# Shaping a nanobody interface against chorismate mutase

The target is chorismate mutase, possibly a single domain of it: MIAIRGAITVNVDSKEAILEGTELMLRTIIEENNLNDDEIISIVFSATKDLTQIYPAVAARNLGITCASLLCVQEMYVAESLAKCLRILMHVEKNLLQKDIKHVYLRDAKILRPDLTKKG

The starting binder is a 125-residue nanobody: QVQLVESGGGSVQAGGSLRLSCVASGDTYRIRVMGWFRQAPGKEREGVAALNRGDGSTYYADSVKGRFTVSLDNAKNTVYLQMNSLKPEDTALYYCAATPIRFSDSLDPEKYQYWGQGTQVTVSA

Modelled complex:
Amino acid sequence: MIAIRGAITVNVDSKEAILEGTELMLRTIIEENNLNDDEIISIVFSATKDLTQIYPAVAARNLGITCASLLCVQEMYVAESLAKCLRILMHVEKNLLQKDIKHVYLRDAKILRPDLTKKG
Amino acid sequence: QVQLVESGGGSVQAGGSLRLSCVASGDTYRIRVMGWFRQAPGKEREGVAALNRGDGSTYYADSVKGRFTVSLDNAKNTVYLQMNSLKPEDTALYYCAATPIRFSDSLDPEKYQYWGQGTQVTVSA
Repeated sequence: MIAIRGAITVNVDSKEAILEGTELMLRTIIEENNLNDDEIISIVFSATKDLTQIYPAVAARNLGITCASLLCVQEMYVAESLAKCLRILMHVEKNLLQKDIKHVYLRDAKILRPDLTKKG
Repeated sequence: QVQLVESGGGSVQAGGSLRLSCVASGDTYRIRVMGWFRQAPGKEREGVAALNRGDGSTYYADSVKGRFTVSLDNAKNTVYLQMNSLKPEDTALYYCAATPIRFSDSLDPEKYQYWGQGTQVTVSA
């Protein structure tokens, strides 16, 4: 079992922006790691408290993610932290090494990288 | 929203060839897998061929292996089905379909989210 992280920001607290951002993040993770629907075991979504209009997990269902268990939580508040941020933790059953997985940090969430090189 | 439009269907004698085309438009970035399906009268829709846009992998039903070839032109967002050595059993309404996520059985129609209107292929004895 391996774990994949993702993060993205959205520009406005709206259903459309939250769904669009979450879908982009999920699709990028799936493509970068060559995942099948039945390999995704669980996805935990977090949203900062300034994102309130819809559960990000709806984007996963819209993408056709049918096997995974989904949970949405509110991101722990930290003063001056990145606003309007969506994150995920995805657990995957695939024959990959944890060191070979590709985490995804998009838009302003690129500042959250554990810092290494070429992530999108 | 993704729209799929098939073309290239028609009538041909057994042993002949046809090339089907499917043009995708709209939010084509949402498409990871494209597939061809067919439905003969009174039968269930079945998978024919599929192509993963990411790695170029292709999948074929046993009944068409060696005769049909699926291919992709990314620049035109178009998938093709080259059908050679056609048999009367290939007569059906052929559908193009697409889905944003790959799954274990790429020929399972229940896993596809976007569908075209279909193009008729008729193969006479």

The site on the target spans two stretches of helix and loop. One carries Glu23, Arg27 and Ile30, then the polar cluster of Asn34, Asn36, Asp37 and Asp38. The other runs from Arg61 to Cys67 and includes nonpolar Leu63, Gly64 and Ile65.

All structures and binding outcomes here are computed, and none is measured. Numbering is sequential along each chain, with no antibody scheme, and residues belong to the binder unless marked as the target's. Each mutant is built on and compared with the parent sequence, the best design so far. The starting nanobody has no reliably predicted binding pose.

## The CDR1 and CDR3 loops

The predicted effect of Tyr29Phe, Arg32Gly and Pro100Val on binding is detrimental. CDR1 loses a hydroxyl and a positive charge, and CDR3 loses a rigid proline. Neither parent nor mutant docks convincingly, so contacts cannot explain the result.

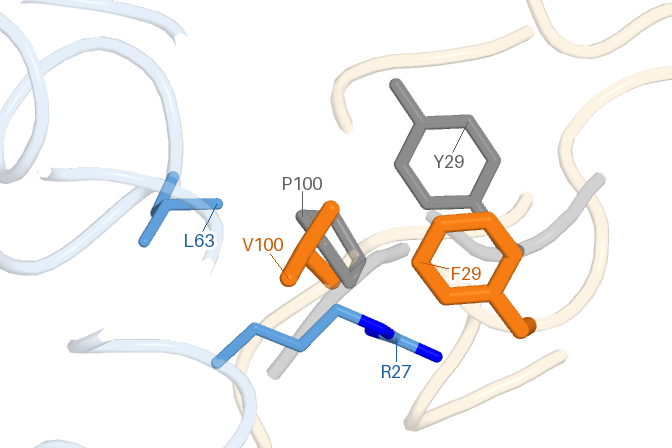
Pro100Val and Tyr29Phe are shown with target Arg27 and Leu63, with old side chains in gray, new ones in orange and target residues in blue. The close-ups each come from a single predicted structure, whose polar contacts are dashed; the text goes by what most predictions agree on, which may be fewer bonds.

Relative to the parent sequence, the CDR3 mutant Ile101Phe, Arg102Lys and Ser104Leu is predicted to bind worse. It adds hydrophobic bulk while preserving charge, but again offers no dependable pose to interpret.

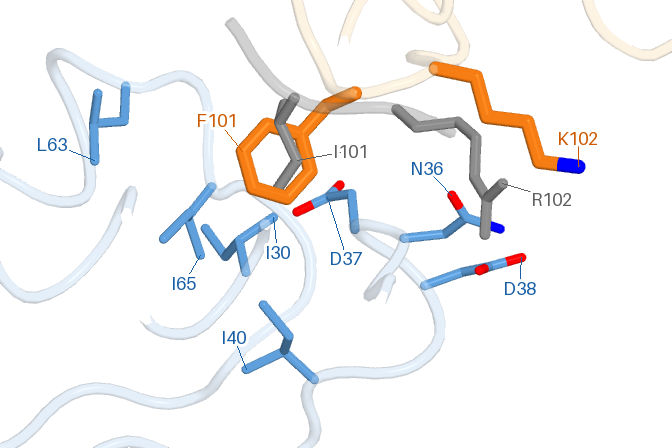
Ile101Phe and Arg102Lys are shown with target Ile30, Asn36 and Asp37.

With Gln113Leu alone, the nanobody is expected to bind more strongly than its parent. A well-defined pose emerges, in which Leu113 of CDR3 rests against target Gly64. Glycine leaves its backbone accessible, and leucine plausibly covers that surface better than polar glutamine. This mutant becomes the parent sequence.

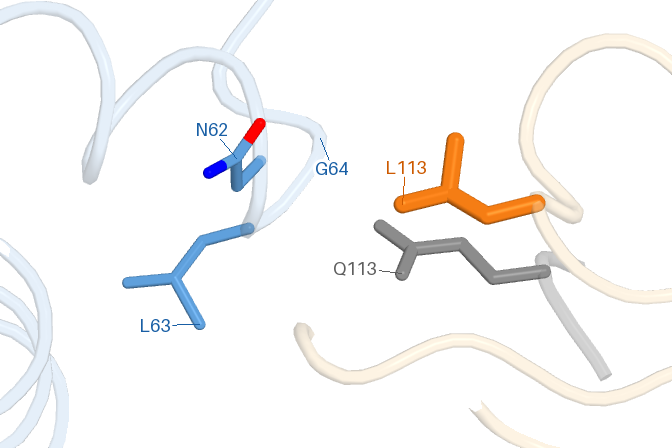
Gln113Leu is shown with target Asn62, Leu63 and Gly64.

## CDR3 and the target's aspartate pair

In the Arg102Val, Ser104Asn and Lys111Leu mutant, predicted binding is far weaker than in the parent. There, Arg102 forms a backbone-to-backbone hydrogen bond with target Asp37, and Ser104 hydrogen-bonds to target Asp38. Lys111 makes a salt bridge to target Asp37 and a hydrogen bond to target Thr66. The mutant has no reliable pose, perhaps because it removes positive charges beside an acidic patch.

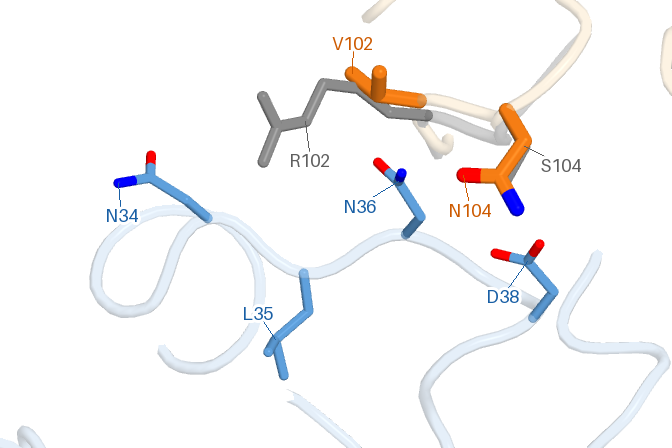
Ser104Asn and Arg102Val are laid onto the parent's pose, with target Asn34, Asn36 and Asp38.

Against the same baseline, Phe103Tyr with Ser104Gln lowers predicted affinity. Phe103 only grazes target Asn36 and Asp37, while Ser104 bonds to target Asp38. Both side chains grow and the pose becomes uncertain, but their effects cannot be separated.

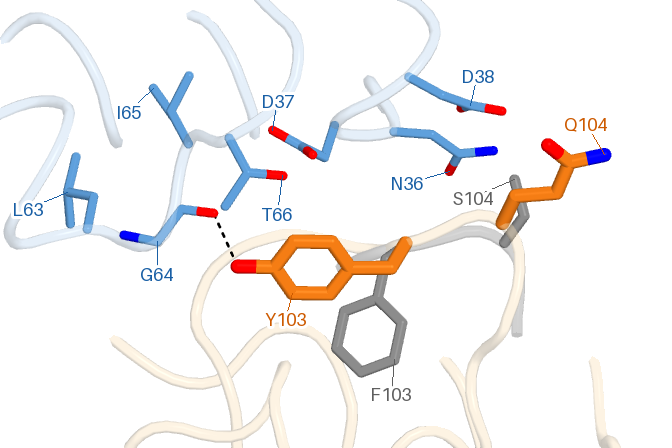
Phe103Tyr and Ser104Gln are shown with target Asn36, Asp37 and Asp38.

When Ile101Pro and Tyr114Gly are modelled, the complex is greatly destabilized. The parent's Ile101 nestles against target Ile30, Asp37 and Ile65, whereas Tyr114 has no persistent contact. Proline may spoil that packing and glycine may loosen the base of CDR3, either of which could explain the loss of a clear pose.

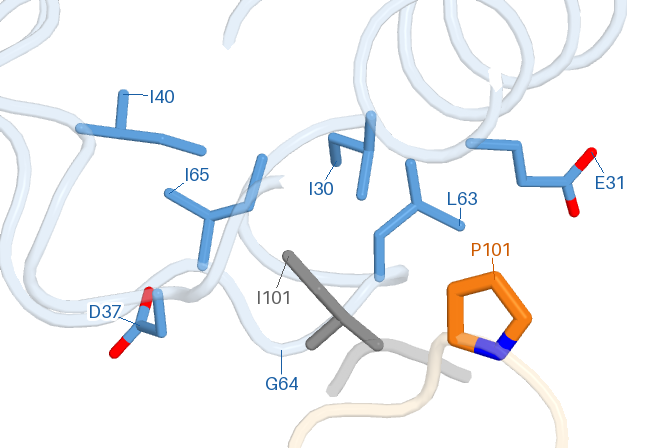
Ile101Pro is shown with target Ile30, Asp37 and Ile65.

## The target's helical face and adjoining loop

The computed effect of Arg30Leu and Thr99Val on binding is favorable, and both are carried forward. In CDR1, position 30 trades a salt bridge with target Glu23 for light contact with target Arg27 and Leu63. In CDR3, Val99 brushes target Leu63, where threonine had no steady partner. Leu113 also reaches target Leu63, and Ile101 exchanges target Ile65 for target Asn36. Nonpolar cover around that leucine may outweigh the lost salt bridge.

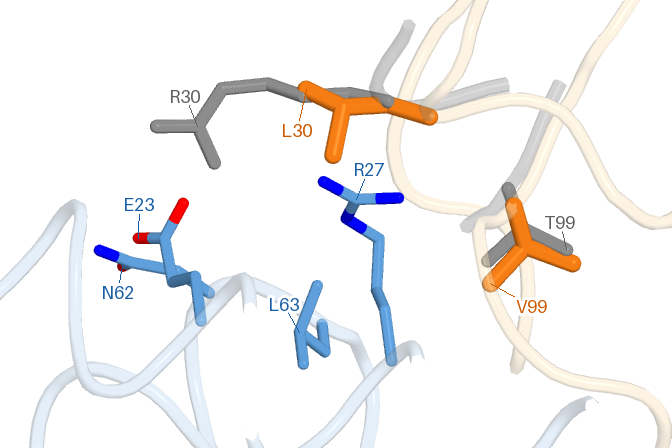
Arg30Leu and Thr99Val are shown with target Glu23, Arg27 and Leu63.

Relative to this new parent, Tyr29Arg, Ile101Trp and Arg102Lys together are predicted to bind far worse, with no clear pose. Tyr29 lies against target Arg27, which an arginine could repel. Ile101 fits among target Ile30, Asn36, Asp37 and Gly64, where tryptophan may be too large. Arg102 now hydrogen-bonds to target Asn34 and Asn36, a network that lysine's lone amino group may not reproduce.

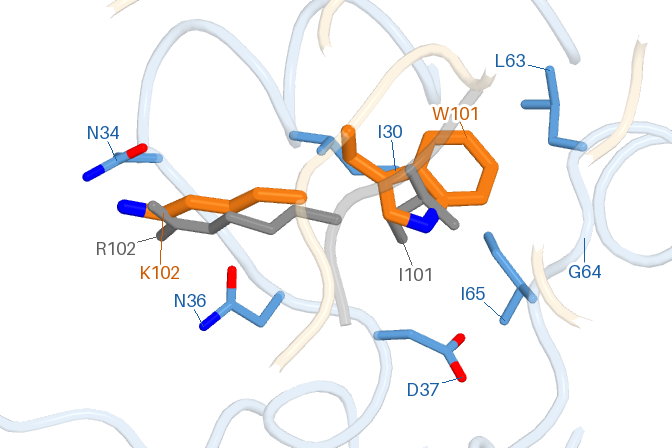
Ile101Trp and Arg102Lys are shown with target Ile30, Asn34, Asn36 and Asp37.

The Lys111His and Leu113His mutant is expected to bind much more weakly than the parent, and cannot be placed reliably. Mostly neutral histidine is probably a poor replacement in the salt bridge from Lys111 to target Asp37. Its polar ring may also suit target Leu63 and Gly64 less well than Leu113 does.

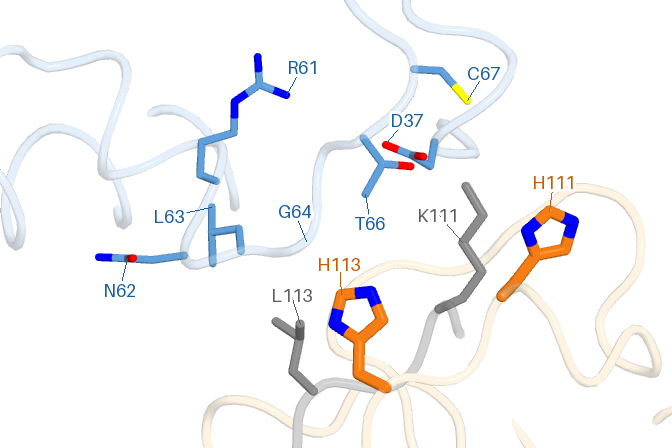
Lys111His and Leu113His are shown with target Asp37, Leu63, Gly64 and Thr66.

In the Ile101Met and Arg102Glu mutant, modelled binding is far weaker and the pose is unresolved. Flexible methionine replaces the branched side chain against target Ile30. Glutamate might relieve the repulsion between Arg102 and nearby target Lys94, but its side chain cannot donate hydrogen bonds to the target's asparagines, and it brings negative charge toward the aspartates.

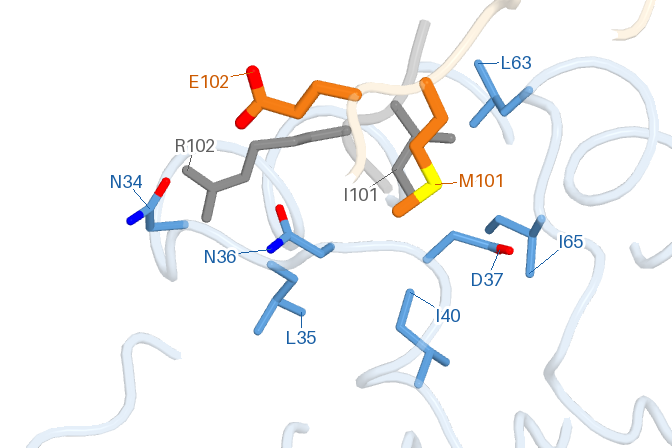
Ile101Met and Arg102Glu are shown with target Asn34, Asn36 and Asp37.

## Around target Leu63 and Thr66

With the parent as baseline, Pro100Arg and Leu113His sharply lower predicted affinity. Both original residues lean on target Leu63, and no convincing pose survives their replacement. Polar side chains seem ill suited to this patch, although Leu113His is never tested alone.

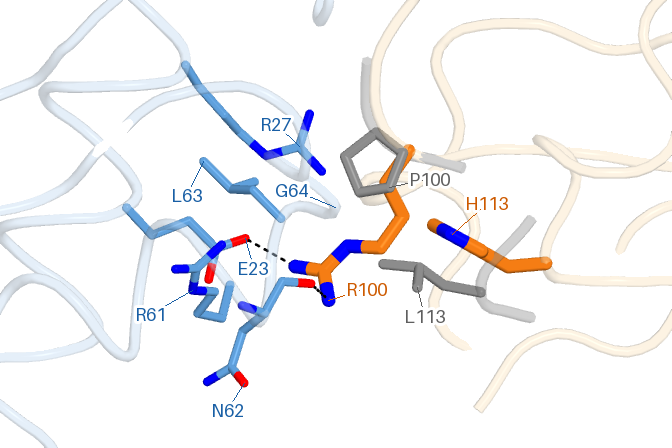
Pro100Arg and Leu113His are shown with target Asn62, Leu63 and Gly64.

When Leu30Tyr and Lys111His are modelled, the complex is destabilized, though its pose stays defined. Tyr30 presses against target Arg27, which Leu30 only grazed, while Tyr29 loses its own contact there. His111 hydrogen-bonds to target Asp37 and Thr66 but lacks lysine's salt bridge. Either loss could be responsible.

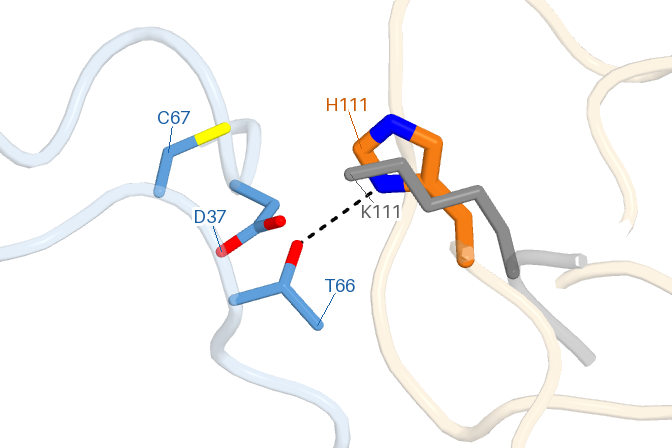
Lys111His is shown with target Asp37, Thr66 and Cys67.

The predicted effect of Pro100Gly and Ser104Gln on binding is favorable, and both enter the parent sequence. Where proline rested against target Leu63, Gly100 forms a backbone-to-backbone hydrogen bond with it, plausibly helped by glycine's flexibility and free amide NH. Tyr29 gains a hydrogen bond to target Glu23, and both Tyr29 and Leu30 settle against that residue.

There are costs too. Gln104 gives up serine's hydrogen bond and only skims target Asn36 and Asp38, and Lys111 loses its bond to target Thr66. The contacts suggest that Gly100 drives the gain, but no mutant isolates it.

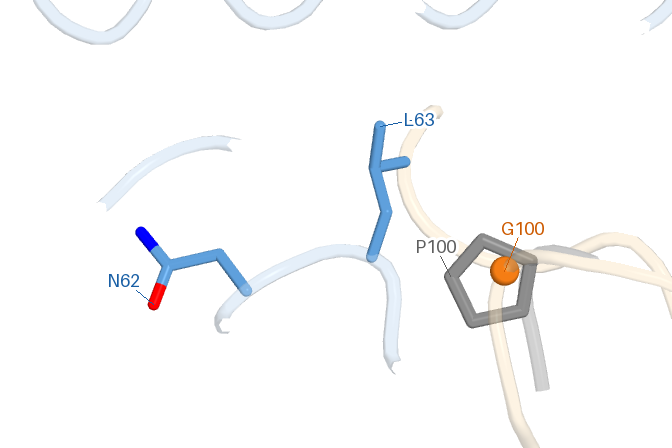
Pro100Gly is shown with target Asn62 and Leu63.

## The target's asparagines and the binder's periphery

Relative to the updated parent, Arg102Val is predicted to bind far worse. Valine's side chain cannot make arginine's hydrogen bonds to target Asn34 and Asn36, and no trustworthy pose remains. Because this substitution comes alone, the loss can be assigned to position 102.

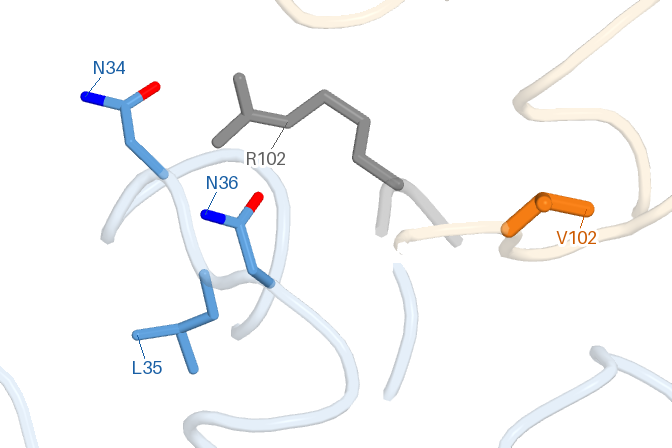
Arg102Val is shown with target Asn34, Leu35 and Asn36.

With Val33Ile in CDR1, Asn52Asp in CDR2 and Ser106Thr in CDR3, the nanobody is expected to bind more strongly, and all three are kept. None of these positions consistently touches the target before or after, so direct contacts do not explain the gain. Gln104 now lies against target Asp38, perhaps through a subtle change in loop shape.

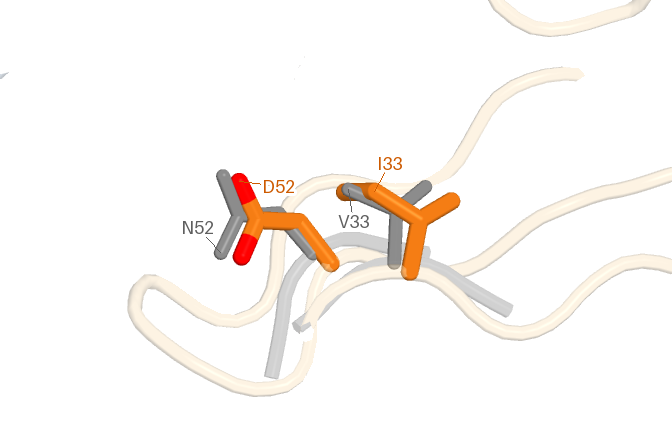
Val33Ile and Asn52Asp are shown, with no target residue close enough to draw.

In the Arg102Asn mutant, computed binding is weaker than in the parent. The backbone bond to target Asp37 survives, but the contacts with target Asn34 and Asn36 disappear. Asparagine is polar, yet it lacks arginine's charge and is probably too short to reach them.

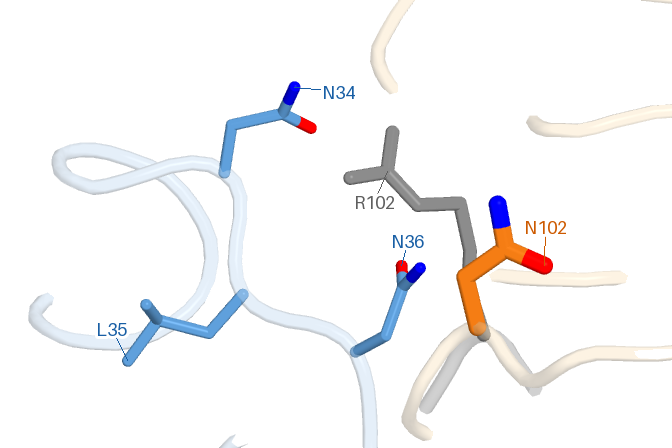
Arg102Asn is shown with target Asn34, Leu35 and Asn36.

## The whole interface

The best design carries Arg30Leu, Val33Ile, Asn52Asp, Thr99Val, Pro100Gly, Ser104Gln, Ser106Thr and Gln113Leu. It has a confidently modelled interface and is predicted to bind far better than the starting nanobody.

Its sequence is: QVQLVESGGGSVQAGGSLRLSCVASGDTYLIRIMGWFRQAPGKEREGVAALDRGDGSTYYADSVKGRFTVSLDNAKNTVYLQMNSLKPEDTALYYCAAVGIRFQDTLDPEKYLYWGQGTQVTVSA

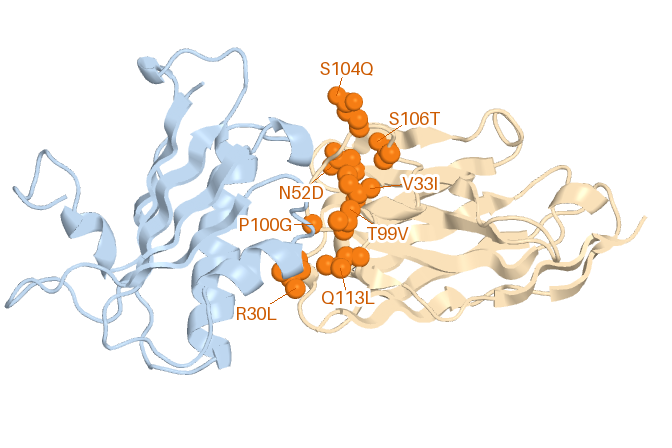
The final complex shows the target in pale blue and the binder in pale orange, with side chains that differ from the start as orange spheres.

The predictions favor an interface centered on CDR3. Gly100 bonds to the backbone of target Leu63, and branched, nonpolar Ile101 fits against target Ile30, Asn36 and Asp37. Arg102 pairs its backbone with that of target Asp37 while its long side chain reaches target Asn34 and Asn36. Around this core, polar Gln104 hydrogen-bonds to target Asp38 in the final model, nonpolar Leu113 lies against target Asn62, and Tyr114 bonds to that residue's backbone. In CDR1, Tyr29 hydrogen-bonds to target Glu23 and Arg27, and Leu30 covers target Glu23, Asn62 and Leu63.

The clearest predicted preferences, each supported by a single substitution, are arginine at 102 and leucine at 113. More tentatively, the combined mutants favor keeping Tyr29 and Lys111, although the lysine is not among the final contacts. They also argue against proline, methionine or aromatic rings at 101, negative charge at 102, and charged or polar side chains at 100 and 113.